Editing a minibinder against a Mucilaginibacter lipocalin-like protein

The target was a lipocalin-like domain-containing protein from Mucilaginibacter.

Target sequence: MKKLITLMALAVAFCSACKKDKSETASGDNSWTLAGTTYKTAITYKTTTSGGTATILYNFWDATPSATVKVNSLALSFVEAPSASGTYQLVATGQAKTARQFEISAGTTAPLYYAYIGTSVDVQVTVSSGKIKVTLPEVSLKCTTSSPDAKLTGTVQEM

Starting binder sequence: MSEREILEAIRFGNPYKFSPKVLELLRKAVEKSEPGEDAVLYVDDSGFSITMPRKIIEQILAAQ

Co-folded model of the target and the binder:
């Protein structure tokens, strides 16, 4: 009677071992919640500027775009690529000046567009193998149109 | 077209908001780039440049 249960127990142990080996709760998370909706990161990319005021724009999309699939997005704009893990400062759009400051914007398929315009907030940034992971506290973004402000939180990382 | 307009279009990450002028710039950037590498979207006389992965540009163009 219990041979099927034994096989299921082995399958469960296999899956559990993979999860436990990586401590994957925080590292497995790659999503942001904006205005109560959670978007899972599907694509990440960078846009780099050089030769002037340098900027690295880290984009996160929740889907692969197609003729029929629109994306929701989160963008983090740094003065330069983070070189070290530590505390960075989220600042108002247009105000990032140092290597430890960054700005946030977001877009939805509605479409609605948001930017952070509040005061400085400490944010933990992890750099591993040249890739960033950003753990956002809950902050309020201003909608750039007439819609209400929205709460943003989440943990996002480069893929 | 100005570098700010290009960055604003990319900042919101919505491939359906790119103007015909931005889309043409993206097509030309792909044509001048090598597969699997970054493409140059903008460069001026001062040496200011904007780059992004060619693969991302191809996804934007395919979504049109």
């Amino acid at each position: 009677m219990k041979k099927l249960i034994t096989l299921m127990a082995l399958a469960v142990a296999f899956c559990s071992a993979c999860k436990k080996d990586k401590s994957e709760t925080a590292s497995g998370d790659n999503s942001w919640t904006l205005a109560g909706t959670t978007y899972k990161t599907a694509i990440t990319y960078k846009t780099t500027t050089s030769g002037g005021t340098a900027t690295i724009l880290y984009n996160f999309w929740d889907a692969t775009p197609s003729a029929t699939v629109k994306v929701n997005s989160l963008a983090l704009s740094f003065v330069e690529a983070p070189s070290a893990s530590g505390t960075y400062q989220l600042v108002a759009t247009g105000q990032a000046k140092t290597a430890r400051q960054f700005e946030i914007s977001a877009g939805t398929t509605a479409p609605l567009y948001y930017a952070y315009i509040g005061t400085s907030v400490d944010v933990q940034v992890t750099v591993s193998s040249g890739k960033i992971k950003v753990t956002l506290p809950e902050v309020s973004l201003k909608c750039t149109t007439s819609s209400p402000d929205a709460k943003l939180t989440g943990t996002v990382q480069e893929m | 077209m100005s570098e700010r307009e290009i960055l604003e279009a990319i900042r919101f990450g919505n491939p359906y908001k790119f103007s015909p002028k931005v889309l043409e710039l993206l097509r030309k950037a792909v044509e001048k780039s090598e597969p699997g590498e970054d493409a140059v979207l903008y460069v001026d006389d001062s040496g200011f440049s904007i780059t992004m992965p060619r693969k991302i540009i191809e996804q934007i163009l395919a979504a049109q």

All structures and binding changes described here were predicted by computation, and none was observed in an experiment.

Round 1 — G13I, K17L and A63V, binder against the target: a large predicted regression from the parent, the best design so far. Binder position 13 lost its backbone hydrogen bond to target W61, L17 left target Y113, and V63 kept target S66 but not P65. The binder shifted. A branched residue may have been awkward in place of the loop glycine, though no edit was isolated.

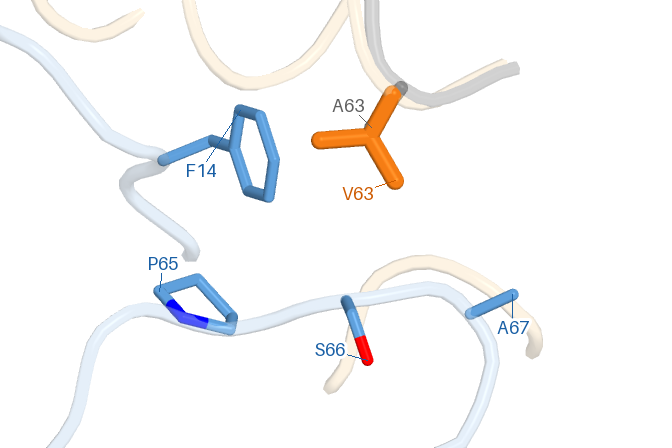
A63V near target P65, S66 and A67, with the old binder laid onto the new pose, the old side chain gray, the new one orange and target residues blue. Throughout, dashed lines are the polar contacts of just the one model drawn; a bond that most other predictions lack is treated as absent in the text.

Carrying S46M and P53D in round 2, the binder formed a predicted interaction that roughly matched the parent's, so the parent stayed. Binder position 46 had no lasting contact either way. P53 had rested against target Y45, whereas D53 only grazed target K46, suggesting that the proline contact was dispensable.

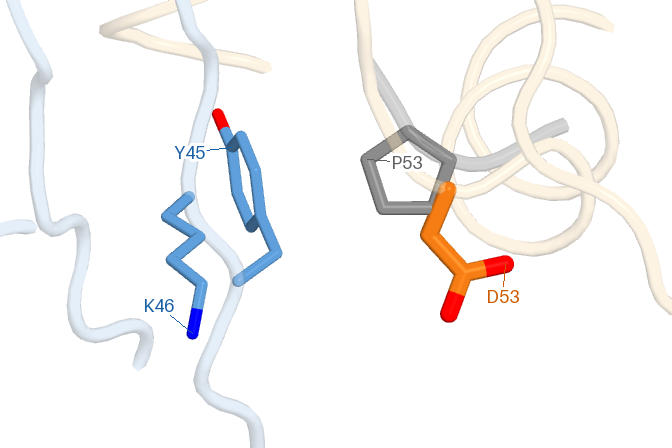
P53D beside target Y45 and K46.

Round 3's Q59E and A63V mutant looked, honestly, like a step backward in the prediction. Binder position 59 still skimmed target I43, W61, T64 and P65, and position 63 still lay against target P65 and S66. The contacts did not explain the loss, although a charge beside that largely nonpolar patch could have been unfavorable.

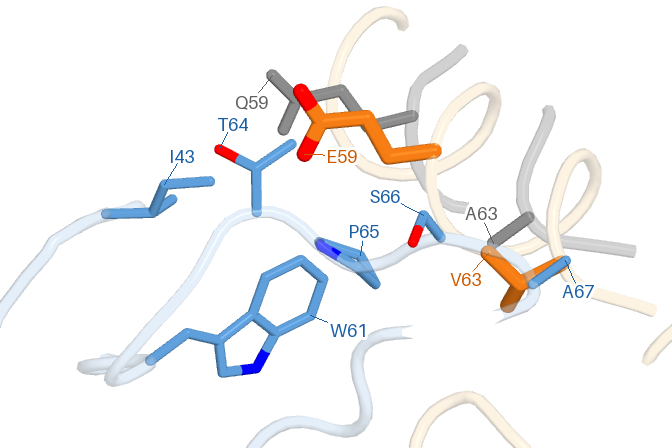
Q59E and A63V near target I43, W61, T64, P65 and S66.

Round 4 — N14Q and P53L: essentially no predicted change from the parent, which was retained. Binder Q14 remained at the fringe of target V71. L53 gave up target Y45 and only brushed K46, again implying that the proline mattered little.

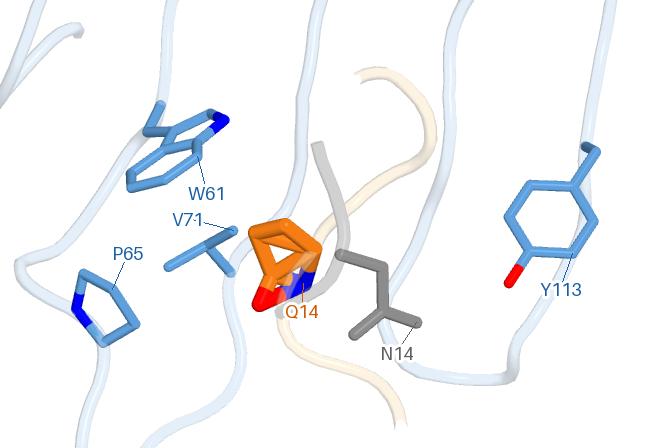
N14Q among target W61, P65, V71 and Y113.

With F12V and P53Q in round 5, the binder's modelled interaction was far weaker than the parent's. No reliable placement emerged. Binder F12 had lain against target S105 and Y113, with a backbone hydrogen bond to S73. Since position 53 had tolerated other replacements, losing the broad aromatic ring was the likelier cause.

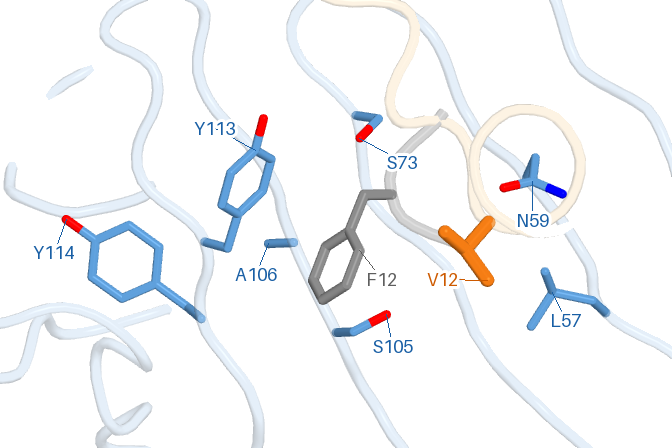
F12V with target S73, S105 and Y113.

The R11Q, F48A and I56Y mutant of round 6 looked like a long step backward in the computation, and its position on the target was uncertain. In the parent, R11 had met target L57 and S105, F48 had covered target T49, and I56 had sat against target Y45 and W61. With separate patches altered together, the blame could not be assigned.

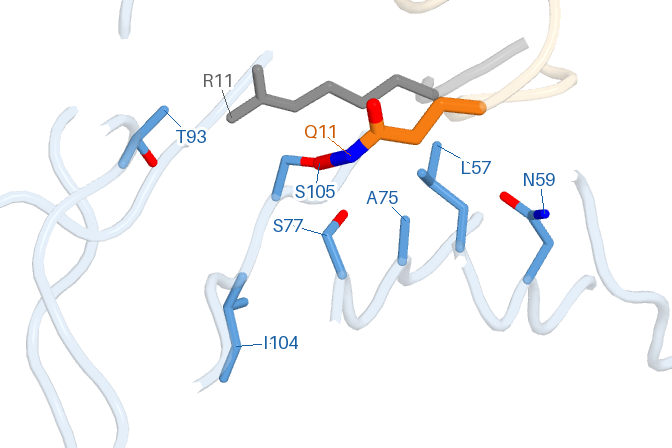
R11Q with target L57, A75 and S105.

Round 7 — F48Y and I56M: a large predicted regression, with no dependable pose. Tyrosine added only a hydroxyl to the ring facing target T49, and methionine put a flexible, still nonpolar chain in the position facing target Y45 and W61. At least one of these binder sites seemed sensitive even to conservative changes.

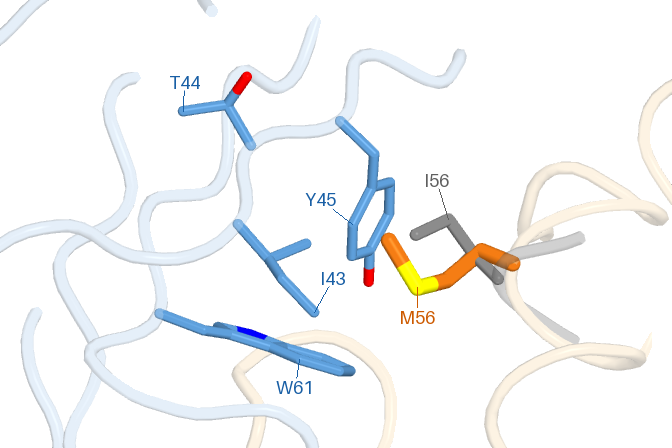
I56M with target I43, Y45 and W61.

Carrying I50M, I56V and A63G in round 8, the binder was predicted to interact far more weakly than the parent and could not be placed with confidence. Its strand residue I50 had only skirted target T47 to T49. The other edits trimmed helix side chains facing target Y45, W61, P65 and S66, and glycine may also have loosened that helix.

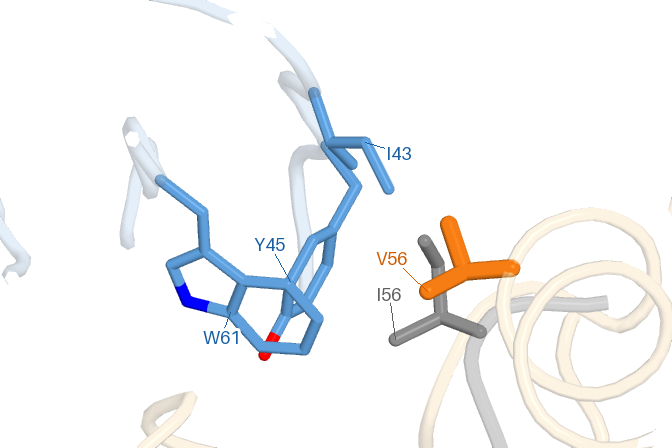
I56V with target I43, Y45 and W61.

Round 9's R11K and Y16H mutant looked like a large predicted improvement and became the parent. In the binder's first helix, K11 kept arginine's contact with target L57 but exchanged the packing and hydrogen bond at S105 for a salt bridge to target E103. Binder H16 lay against target K70, as tyrosine had. The charge pair may have helped, but the edits were not tested apart.

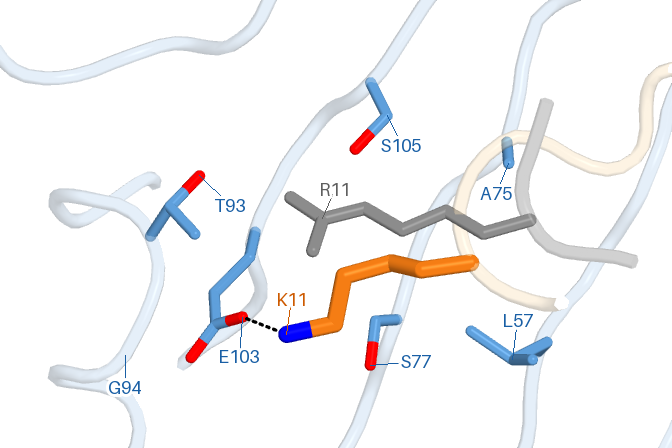
R11K near target L57, E103 and S105.

Round 10 — F48S and I56T: a large computed regression from the new parent. Binder F48 had spread over target T49, G51 and G52, while serine scarcely reached S50. Binder T56 held target Y45 but lost W61. The pose moved, and the backbone pairing of binder S49 with target S50 broke. Smaller polar residues probably supplied too little packing surface.

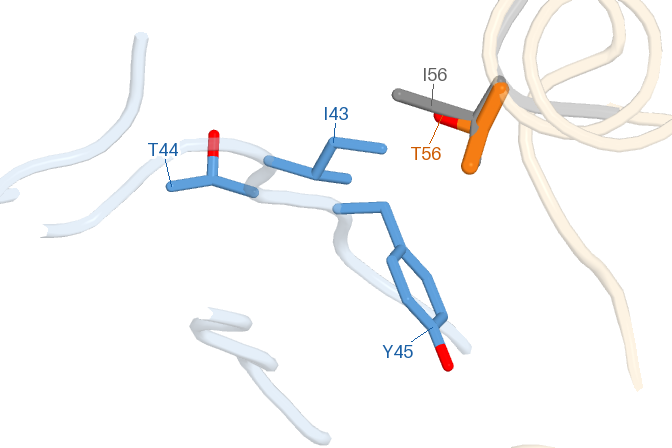
I56T near target I43, T44 and Y45, with the old binder laid onto the new pose.

Bearing I10Y, S49Y and I50T in round 11, the binder had a far weaker predicted interaction than the parent. Its position 10 traded packing against target L57 for a backbone hydrogen bond to target Y45. Binder Y49 and T50 added contacts along target T48 to S50, but binder F48 and M52 came off target T49 and T47. The new hydrogen bonds apparently did not repay the lost nonpolar packing.

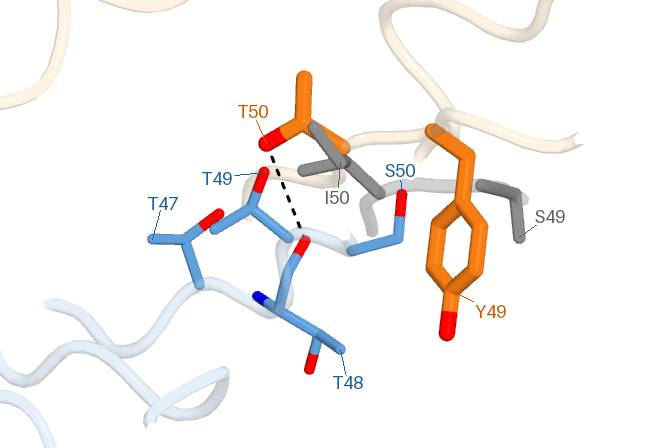
S49Y and I50T along target T47 to S50.

Honestly, the N14Y, I60Y and A63Y mutant of round 12 looked like a major step backward in the prediction. Binder N14 had by now been hydrogen bonding to target S73 and the V71 backbone while touching Y113; Y14 bonded to V71 but leaned on W61 and P65. Binder Y60 kept target W61 and added a hydrogen bond to Y45, while Y63 lost alanine's close fit to target P65 and S66. The rings may have been too bulky together.

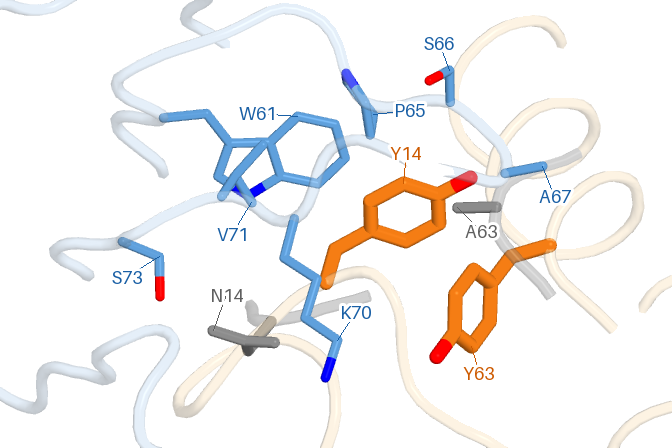
N14Y and A63Y near target W61, P65, S66, V71 and S73.

Round 13 — L7A, K17E and P53Y: a large predicted regression. Binder A7 lost leucine's contact with target T53, E17 moved from target Y113 to K70, and Y53 left target Y45. The binder shifted, taking its F12 off target Y113 and its I56 off target W61. The reversed charge may have drawn the loop toward target K70.

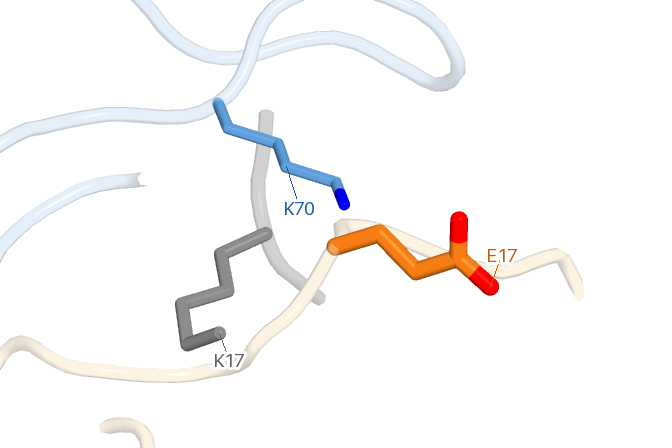
K17E beside target K70, with the old binder laid onto the new pose.

Carrying I10A and G47D in round 14, the binder formed a weaker modelled interaction than the parent. Its I10 had pressed against target L57, whereas alanine only grazed N59. Binder position 47 stayed at the margin of target S50 and G51. Lost hydrophobic contact was a plausible cause, though replacing a loop glycine could also have contributed.

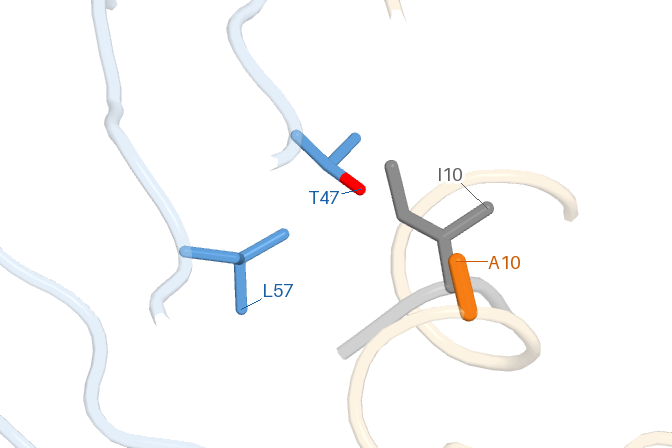
I10A near target T47 and L57.

The P15I and I50L mutant of round 15 looked like an improvement in the computation and was carried forward. Binder I15 kept target W61 and P65 while letting go of V71, and L50 settled onto target T49, which isoleucine had hardly reached. Backbone hydrogen bonds appeared from binder I10 to target N59 and from binder K11 to target S73. Either nonpolar replacement might have improved the fit.

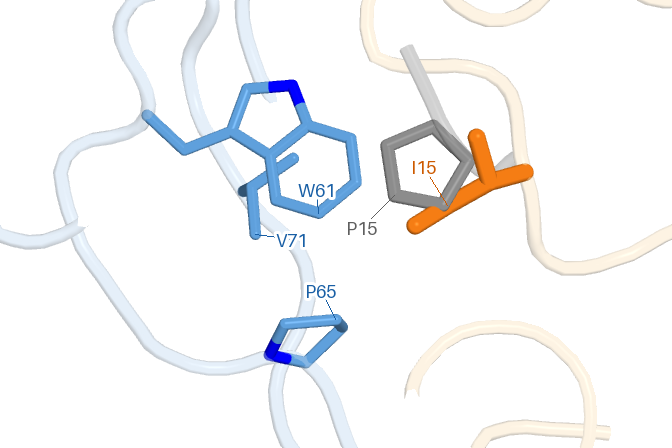
P15I with target W61, P65 and V71.

Round 16 — L26M, V40T and Q59L: a predicted improvement, adopted as the parent. Binder positions 26 and 40 had no stable target contact before or after. In the third helix, L59 rested against target T64 and P65, which glutamine had merely brushed. A nonpolar chain plausibly suited the threonine methyl and proline ring, consistent with round 3, although effects of the other edits on the fold could not be excluded.

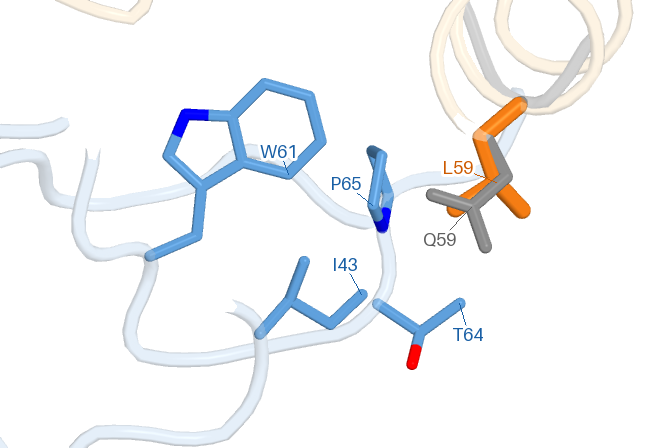
Q59L near target I43, W61, T64 and P65.

With K11Q and S46A in round 17, the binder's predicted interaction about matched the parent's, and neither edit was kept. Binder K11, by then lacking its salt bridge, had lain along target L57, A75 and S105; glutamine retained only L57. Binder position 46 still just reached target G51. A positive charge at position 11 therefore seemed unnecessary in this parent.

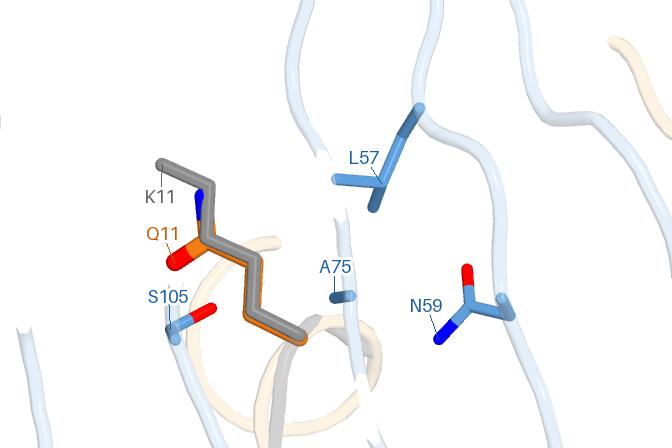
K11Q with target L57, N59, A75 and S105.

Round 18's F12H, G13V and F48Q mutant looked like a large predicted step backward. Binder H12 lost phenylalanine's hold on target S105 and Y113, V13 pressed against target S73, A106 and G107, and Q48 met target G51 instead of T49. The pose changed, perhaps because the nonpolar rings were gone or because valine needed room that glycine had not.

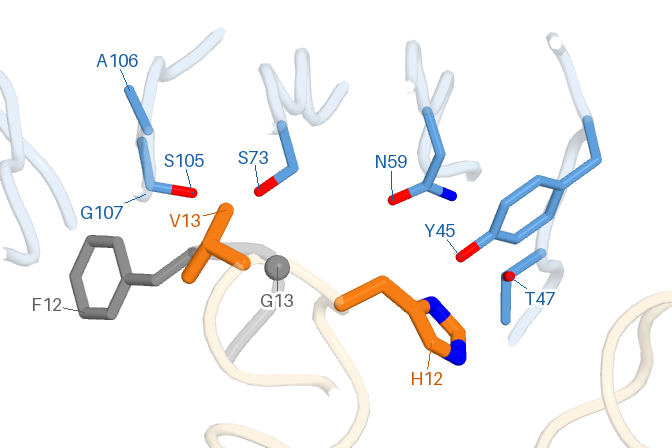
F12H and G13V near target S73, S105, A106 and G107, with the old binder laid onto the new pose.

Round 19 — N14H and I15A: a predicted regression from the parent. Binder H14 still touched target Y113 but lost asparagine's hydrogen bond to it, and A15 no longer held target W61 or P65. Either loss could have accounted for the result, which contacts gained elsewhere did not offset.

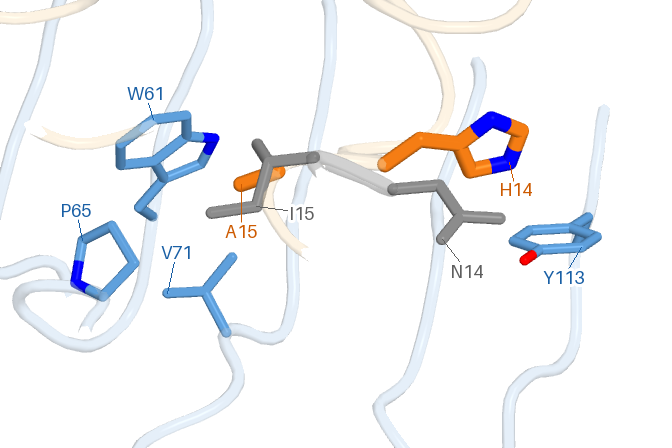
N14H and I15A near target W61, P65, V71 and Y113.

The best design overall came from round 16 and carried R11K, P15I, Y16H, L26M, V40T, I50L and Q59L. It was predicted to bind far better than the start, with a confidently modelled interface.

Final binder sequence: MSEREILEAIKFGNIHKFSPKVLELMRKAVEKSEPGEDATLYVDDSGFSLTMPRKIIELILAAQ

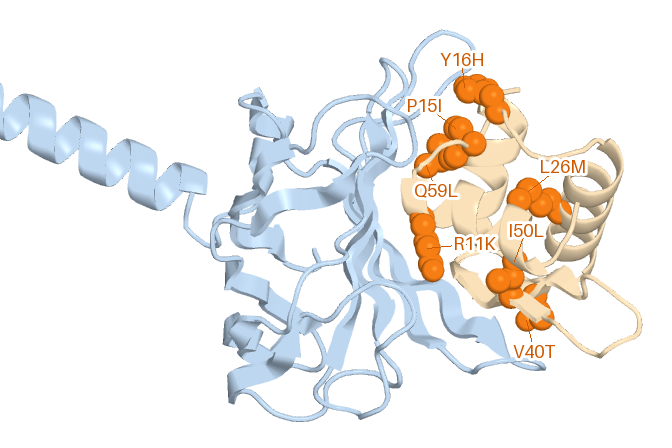
The whole final complex, with the target pale blue, the binder pale orange and side chains that differ from the start as orange spheres.

The predictions favored a binder strand that paired its S49 and T51 backbone with target S50 and T48, flanked by nonpolar F48, L50, M52 and I56 over target T49, T47 and Y45. In the binder's first helix and following loop, they favored hydrophobic I10 and a long side chain at 11 against target L57, phenylalanine at 12 against target S105 and Y113, and glycine at 13. Binder N14 offered an amide to target Y113, and H16 lay against target K70. Around target W61, T64, P65 and S66, the preferred binder residues were aliphatic I15 and L59 and a small A63. Binder positions 46 and 53 tolerated some variety.

The predictions disfavored designs that replaced binder F12, G13, K17, F48, I56 or A63, shortened I10 or I15 to alanine, or crowded the interface with tyrosines. Because the edits came in groups, these preferences remained inferences, but well-fitted nonpolar packing generally appeared to serve this target better than extra hydrogen bonds.